# Exploring an antibody interface with a halobacterial DUF5615 protein

Our target was a DUF5615 domain-containing protein from Halobacteria: MITFCTDEHVPSVFITTLRSNDYDVVRATDVFGEGTDDAQLLEYCGEHDRILLTHDKKDFSGTIGETVAHAGIVIYTDPVFLRRDPETAVRTLDRIFDHYPQKELANKRIWLDQWRT

Our starting binder was an antibody Fv: VH: EVQLQESGPSLVKPSQTLSLTCSVTGDSVTDDSWSWIRKFPGNKLEYMGYISNIGITDYHPSLKSRISITRDTSKNQYYLQLNSVTTEDTATYYCASTDLDVWGAGTTVTVSS VL: DIVLTQSPATLSVTPGDSVSLSCRASQSVDTDFHWYQQKSHESPRLLIKYAKKLESGIPSRFSGSGSGTDFTLSINSVETEDFGMYFCQQSFSWLLTFGGGTKLEIK

Folding the sequences together gives this model.
């Protein structure tokens, strides 16, 4: 079972769809509330062997994602895709994990958009 | 820092096409997704549609037959076309980032004879 | 479409008062919910994202609460620069929708 952590940016309908498709998802707000900084979130994900799922914001796709050790980051640039076609977005994730076992994503960043068909 | 600026005509006649440009600075138009929103007299806001970083578009169902959002990556701009306008299309038009955290200044367009 | 209903339509207050603005969604939007301020002749300005998270650069006198269908924007000790329009917005659906606005005006 693939294990994710999501920040507040991830569309709620997509989290529901992930959970319905055998992904284990923990929301950052359920663990930390609203006050968690990005480095703390990424460290939490690493400590709990959870892949961070996040929108392509400069925080995680930039310096923090390059310098903080983590269990993997999956980045998307188009939240409308996740809201409108959440099942197709899950099938896109399935293709990533058919190619990479979860543990091979440590300290790697994968852009979901590059795996769309 | 990302900045957005709308440009285009302030007056358009009924049945003509409204064409607006959004100029993007501080980011590449291919590195994010971009939206158009309008505000009618009386303060009603309407999300019109967007264009993704890879050029995929989607539009408000009520506008789908007459709206087009396109981009020019060499100019770092994206565009709104709204065909067959009526006086009901009189509004202030905004460009914005997809999560609506960055907005242009807005441009007021009047549709009148 | 997800309809957002804001109340009150107008709120008249004196600087220093504390106020709450309400927004109700026609269906649950979870926490995919945001608040904007718009002053005369300006574009909308994001205040609160994801129901409760204060946007960078926004004064701490602003706060948001709620989830599901009922949301509140609170302003502790209104300042003169706070007068203007306030809009709620949902992003649960891909088709983003806005509330009709609350006008905050000086008494």
């Amino acid at each position: 079972m693939i294990t994710f952590c999501t920040d507040e940016h991830v569309p709620s309908v997509f989290i529901t769809t992930l959970r319905s498709n055998d992904y284990d998802v923990v929301r950052a707000t359920d663990v930390f509330g609203e006050g968690t900084d990005d480095a703390q979130l990424l460290e939490y994900c690493g400590e709990h062997d959870r892949i961070l799922l996040t929108h392509d914001k400069k925080d995680f796709s930039g310096t923090i994602g390059e310098t903080v050790a983590h269990a993997g980051i999956v980045i998307y640039t188009d939240p409308v895709f996740l809201r409108r076609d959440p099942e197709t977005a899950v099938r896109t994730l399935d293709r990533i994990f058919d190619h990479y076992p979860q543990k091979e994503l440590a300290n790697k960043r994968i852009w979901l958009d590059q795996w769309r068909t | 820092e990302v900045q957005l600026q709308e440009s285009g005509p302030s007056l358009v006649k009924p049945s003509q096409t409204l064409s607006l440009t959004c100029s993007v600075t501080g980011d590449s138009v291919t590195d994010d997704s971009w939206s158009w929103i309008r505000k009618f007299p009386g303060n009603k806001l309407e999300y019109m549609g967007y264009i993704s970083n890879i050029g995929i578009t989607d539009y408000h169902p009520s506008l789908k037959s007459r709206i087009s959002i396109t981009r020019d990556t060499s100019k770092n701009q994206y565009y709104l076309q709204l065909n067959s306008v009526t006086t009901e299309d009189t509004a202030t038009y905004y460009c914005a980032s997809t999560d609506l955290d960055v907005w242009g200044a807005g441009t007021t367009v009047t549709v009148s004879s | 479409d997800i309809v957002l209903t804001q109340s009150p339509a107008t709120l008249s207050v004196t600087p220093g008062d504390s106020v709450s603005l309400s927004c109700r969604a026609s269906q649950s939007v979870d926490t995919d919910f945001h608040w904007y301020q718009q002053k005369s002749h300006e574009s909308p300005r994001l205040l609160i994202k994801y129901a409760k998270k204060l946007e960078s650069g926004i004064p701490s006198r602003f706060s948001g609460s709620g989830s599901g269908t009922d949301f509140t924007l609170s302003i502790n000790s209104v300042e003169t620069e706070d007068f203007g329009m306030y809009f709620c917005q949902q992003s649960f659906s891909w088709l983003l929708t806005f509330g009709g606005g609350t006008k905050l005006e000086i008494k």

Let's begin with the site. The light chain faced target E8, H9, S12, V13, R27 and E34. The heavy chain covered target T77 to V80, with further contacts at K57 and D113, and the two chains came together around target R83 and R84.

Numbering runs sequentially along each chain. Antibody residues are marked heavy-chain or light-chain, and all others belong to the target. Structures and outcomes were computed, not measured, with each replacement's effect inferred from how a structure prediction model rated the interface. Every variant was compared with the baseline, the best design up to that point.

## 1. Light-chain W to F at position 94

Predicted affinity decreased with this replacement in CDR-L3. The tryptophan had rested against target V80, R83 and R84, whereas phenylalanine reached only R84. Salt bridges to K57 and a hydrogen bond to R83 also disappeared. The smaller ring probably covered too little of this patch.

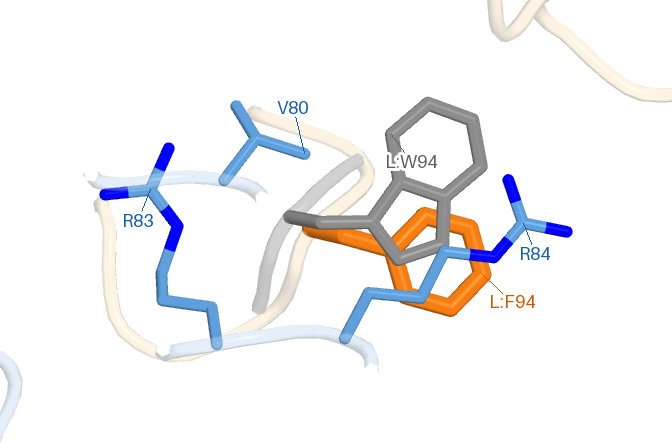
Light-chain W to F at position 94, with the old side chain gray, the new one orange, and target V80, R83 and R84 blue. These views use one predicted model apiece and draw its polar contacts as dashes; the description keeps to bonds found in a majority of the models.

## 2. Heavy-chain S to R at position 52

Arginine in CDR-H2 lowered predicted affinity. Serine had only grazed target D78, while arginine formed salt bridges with D78 and D85. However, it also approached the positive R116, and contacts with R84 and V13 were lost elsewhere. Those costs may have outweighed the new pairings.

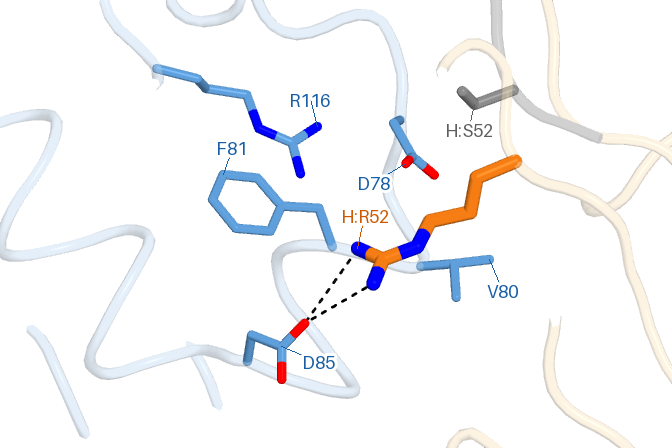
Heavy-chain S to R at position 52, with target D78, D85 and R116.

## 3. Light-chain D to E at position 30

Lengthening this CDR-L1 acid left predicted affinity about the same, so the baseline stood. Glutamate still lay against target S12 but gave up the salt bridge to R27. Elsewhere, bridges to K57 vanished and heavy-chain D99 gained a hydrogen bond to H55, perhaps compensating.

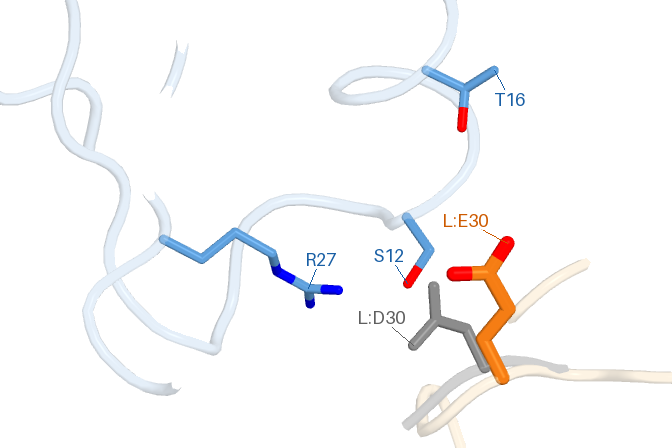
Light-chain D to E at position 30, with target S12, T16 and R27.

## 4. Light-chain T to R at position 31

Predicted affinity increased, and this CDR-L1 variant became the baseline. Threonine had scarcely reached target S12 and R27. Arginine extended along R27 and T29 and formed a salt bridge with E34, which plausibly offset the like charge of R27. Heavy-chain S33 also gained a hydrogen bond to target D78.

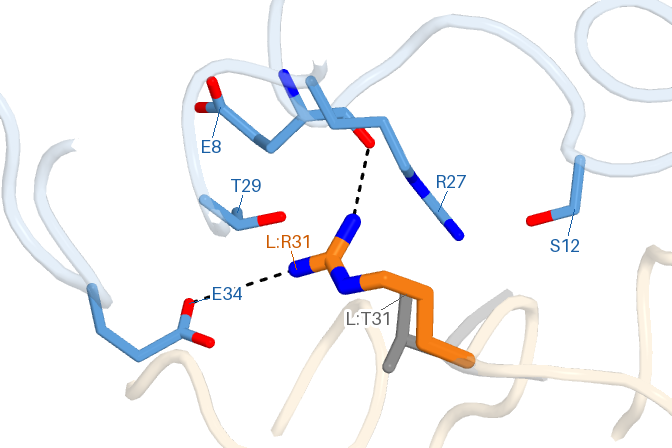
Light-chain T to R at position 31, with target R27, T29 and E34.

## 5. Heavy-chain S to F at position 52

Back in CDR-H2, phenylalanine brought a decrease in predicted affinity. Its ring pressed against target T77 and D78, where serine had made little contact, but hydrogen bonds from heavy-chain N53 to T77 and light-chain D30 to S12 were lost. Taken with the arginine result, this suggested that bulk was unwelcome here.

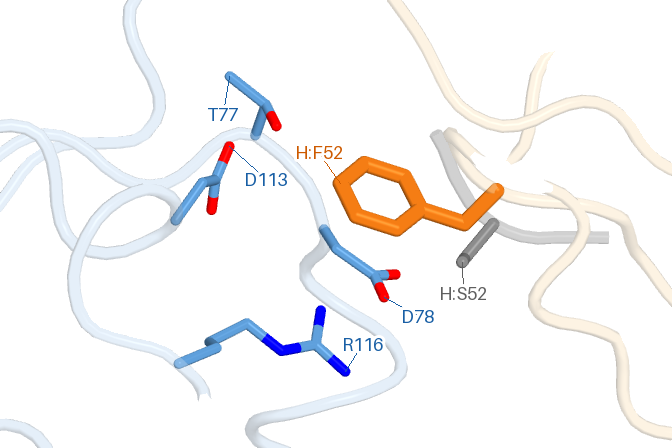
Heavy-chain S to F at position 52, with target T77 and D78.

## 6. Light-chain S to Y at position 91

This CDR-L3 variant had lower predicted affinity than the baseline. Tyrosine settled against target R83, which serine had merely brushed, and light-chain Y50 gained a hydrogen bond to H9. These added contacts did not explain the decrease.

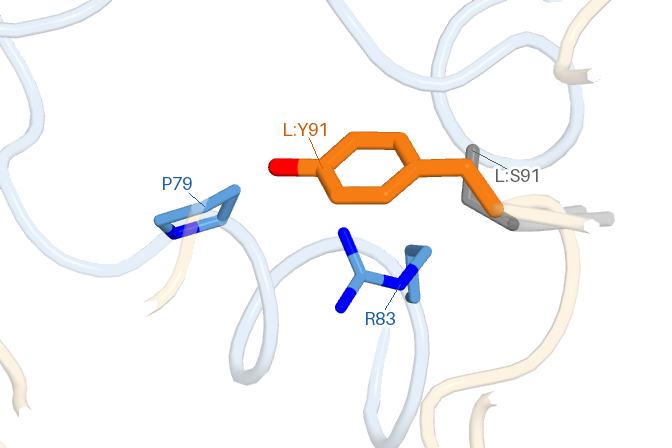
Light-chain S to Y at position 91, with target P79 and R83.

## 7. Heavy-chain S to A at position 33

Predicted affinity hardly moved with alanine in CDR-H1, and serine was retained. Removing the hydroxyl erased the hydrogen bond to target D78 and left no persistent contact. That bond apparently contributed little, as can happen when water offers an equally good partner.

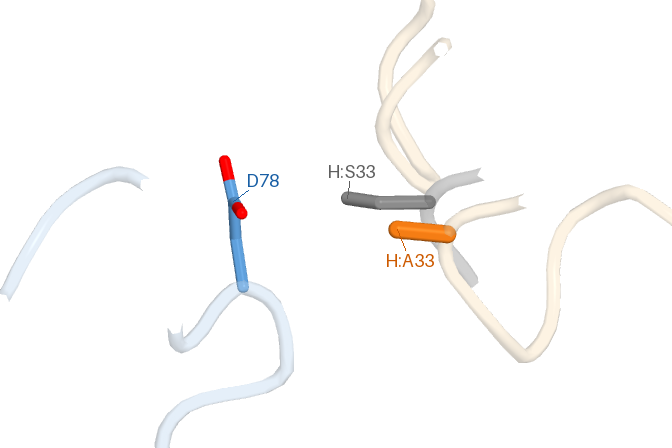
Heavy-chain S to A at position 33, with target D78.

## 8. Light-chain Y to K at position 50

Lysine in CDR-L2 decreased predicted affinity. Like tyrosine, it lay against target E8 and H9, but its charge produced no salt bridge with E8. Bridges appeared elsewhere, while light-chain D30 lost its hydrogen bond to S12. A flat ring may have suited this surface better than a flexible, charged chain.

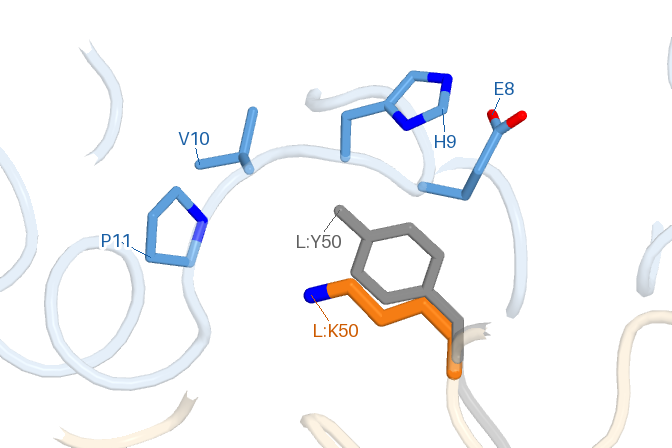
Light-chain Y to K at position 50, with target E8 and H9.

## 9. Heavy-chain T to L at position 98

An increase in predicted affinity carried this CDR-H3 replacement into the baseline. Curiously, threonine had touched target P79, while leucine made no lasting target contact. Neighbouring heavy-chain D99 took up the contact with P79 instead, so the benefit may have been indirect, through the way the loop sat.

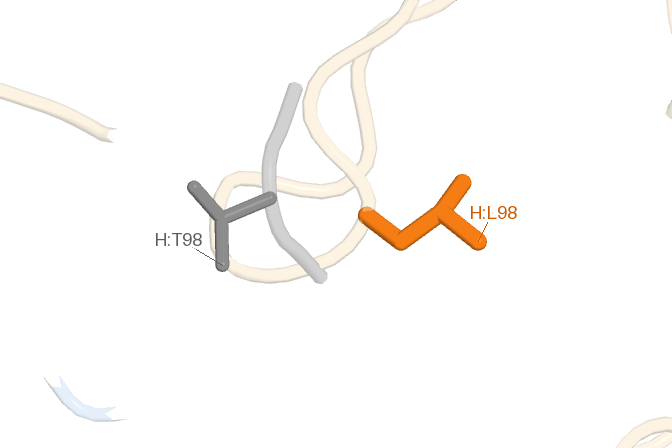
Heavy-chain T to L at position 98, with the old binder laid onto the new pose and no target residue close enough to draw.

## 10. Light-chain S to D at position 93

With aspartate in CDR-L3, predicted affinity stayed essentially level, and the baseline was kept. Both side chains only skimmed target R83. Notice that placing an acid near an arginine was not enough to make a salt bridge.

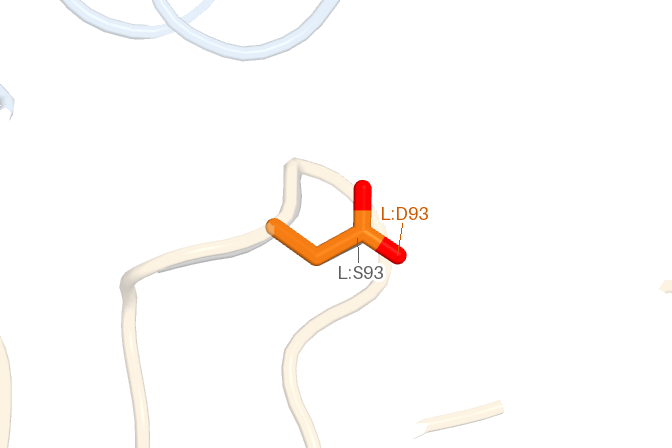
Light-chain S to D at position 93, with no target residue close enough to draw.

## 11. Light-chain K to E at position 53

Reversing this CDR-L2 charge increased predicted affinity and gave us a new baseline. Lysine had formed a salt bridge with target E8. Glutamate instead hydrogen-bonded to H9, while sitting near the acidic E8 and E34. The new bond may have helped, but charge pairing alone would have suggested the opposite outcome.

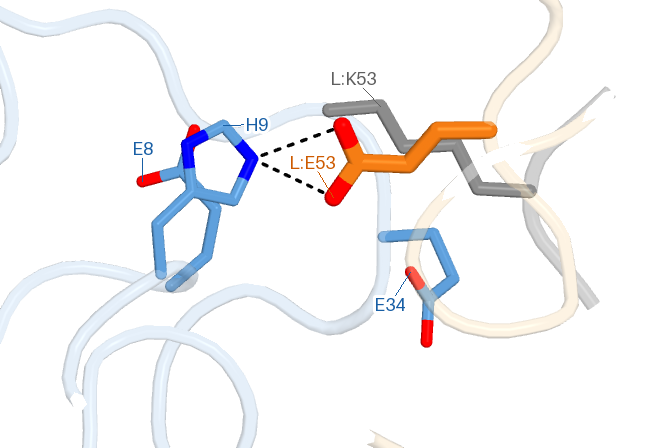
Light-chain K to E at position 53, with target E8, H9 and E34.

## 12. Light-chain D to Y at position 32

Predicted affinity fell sharply with this CDR-L1 replacement. Aspartate had nestled against target S12, hydrogen-bonding to both its backbone and its side chain. With tyrosine, the complex could not be modelled reliably, so its contacts were unknown. Most likely, the large ring could not reproduce that compact polar fit.

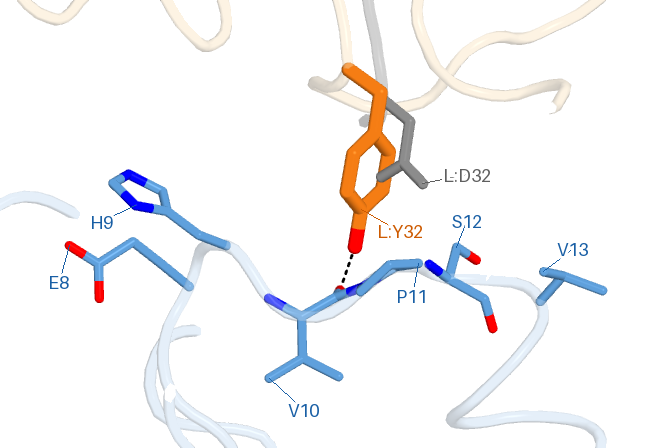
Light-chain D to Y at position 32, with target P11, S12 and V13.

## 13. Heavy-chain D to I at position 99

Isoleucine in CDR-H3 caused a large decrease in predicted affinity. It preserved the contact with target P79 but could not make the salt bridge that aspartate had by then formed with R83. Other heavy-chain contacts with V80, D78 and K57 went too, suggesting that the charge pair helped seat the chain.

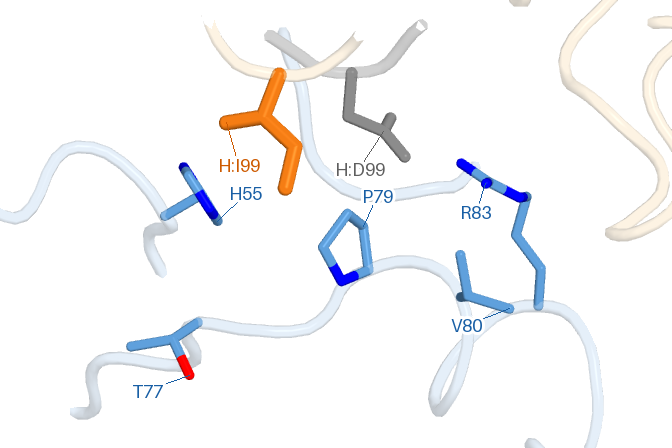
Heavy-chain D to I at position 99, with target P79, V80 and R83.

## 14. Heavy-chain N to S at position 53

Shortening this CDR-H2 residue reduced predicted affinity. Asparagine had hydrogen-bonded to target T77 and D113 while leaning on D78. Serine kept only the bond to T77, presumably because it lacked the amide's reach across this polar patch.

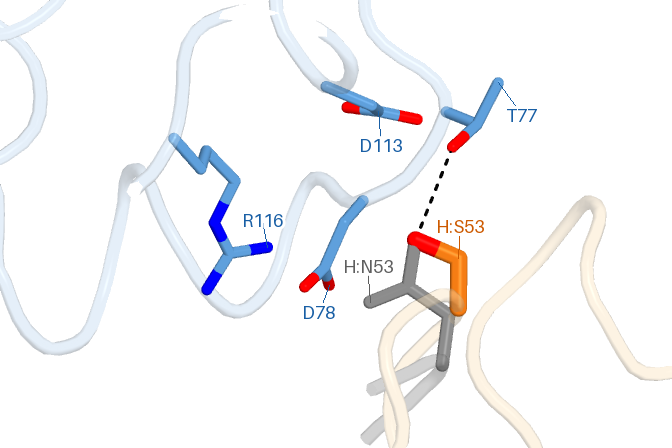
Heavy-chain N to S at position 53, with target T77, D78 and D113.

## 15. Heavy-chain Y to T at position 50

Here, also in CDR-H2, predicted affinity dropped steeply. Tyrosine had covered target V80, which threonine could hardly reach. Although heavy-chain D58 gained packing against R84, other contacts with V80 and D78 were lost, along with the salt bridge from heavy-chain D99 to R83. The ring seemed to support the surrounding interface.

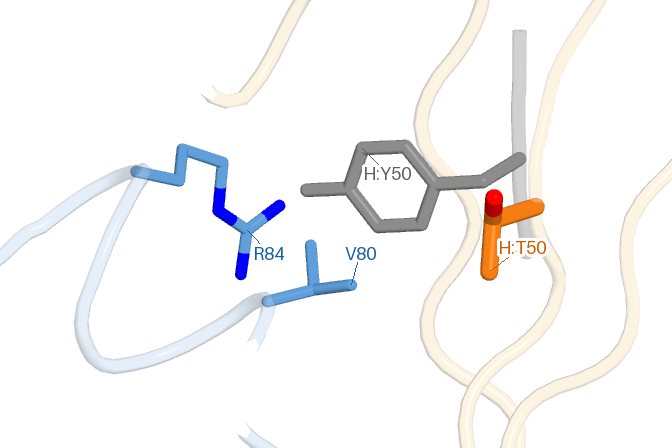
Heavy-chain Y to T at position 50, with target V80 and R84.

## 16. Light-chain F to G at position 92

Removing this CDR-L3 side chain made little difference to predicted affinity, and phenylalanine stayed. The ring had lain against target S12 and V13, whereas glycine only grazed V13. Either that packing mattered little, or its loss was balanced by light-chain R31 no longer sitting near the positive R27.

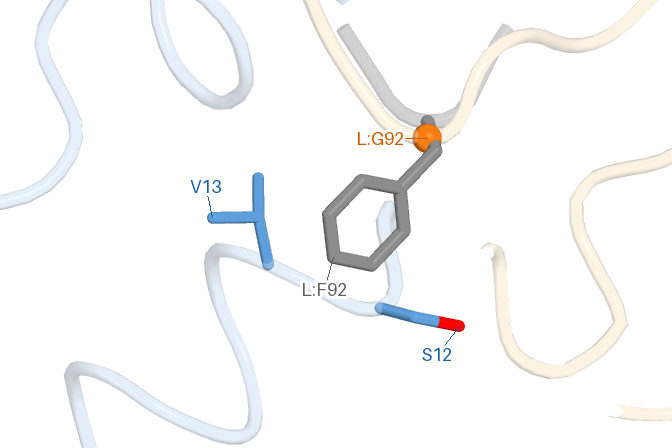
Light-chain F to G at position 92, with target S12 and V13.

## 17. Heavy-chain S to F at position 33

Predicted affinity decreased with phenylalanine in CDR-H1. The ring kept contact with target V80 and added P79, but gave up serine's hydrogen bond to D78. Heavy-chain N53 lost contact with D78 and D113, and heavy-chain I54 with R116. Since alanine had been tolerated earlier, crowding seemed a likelier cause than the missing hydroxyl.

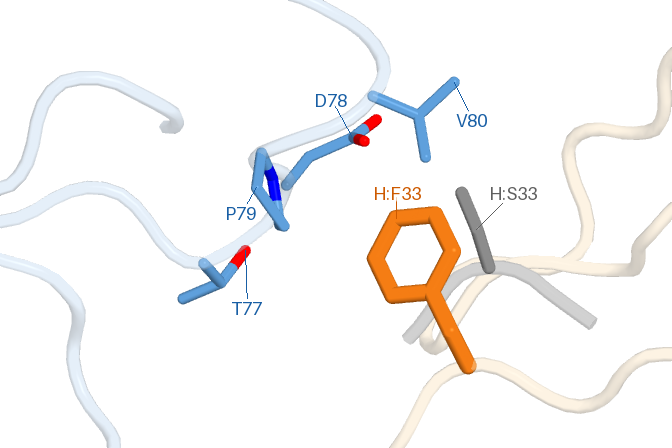
Heavy-chain S to F at position 33, with target D78, P79 and V80.

## What this target asked of a binder

The best design combined light-chain T to R at position 31, heavy-chain T to L at position 98, and light-chain K to E at position 53. Its predicted affinity was far above that of the start, and its interface was modelled with confidence.

Its sequence was: VH: EVQLQESGPSLVKPSQTLSLTCSVTGDSVTDDSWSWIRKFPGNKLEYMGYISNIGITDYHPSLKSRISITRDTSKNQYYLQLNSVTTEDTATYYCASLDLDVWGAGTTVTVSS VL: DIVLTQSPATLSVTPGDSVSLSCRASQSVDRDFHWYQQKSHESPRLLIKYAKELESGIPSRFSGSGSGTDFTLSINSVETEDFGMYFCQQSFSWLLTFGGGTKLEIK

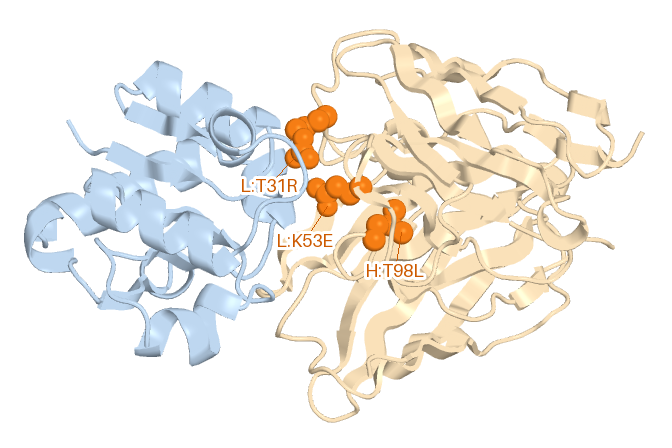
The whole final complex, with the target pale blue, the binder pale orange, and side chains that differ from the start as orange spheres.

So what should we take away? Above all, the predictions favored keeping a compact acid at light-chain 32 to hydrogen-bond with target S12, an acid at heavy-chain 99 to pair with R83, and an aromatic ring at heavy-chain 50 over V80. Around that core, they preferred an amide at heavy-chain 53 spanning T77 and D113, tryptophan at light-chain 94 against R83 and R84, and tyrosine at light-chain 50 beside H9.

The predicted gains came from a long, positive side chain at light-chain 31 reaching target E34, glutamate at light-chain 53 bonding to H9, and leucine at heavy-chain 98, which probably acted indirectly. Light-chain positions 30, 92 and 93 tolerated the replacements tried.

Finally, the predictions favored avoiding bulky replacements for the serines at heavy-chain 33 and 52 and light-chain 91. Each larger side chain tried there added local contacts, yet lowered predicted affinity.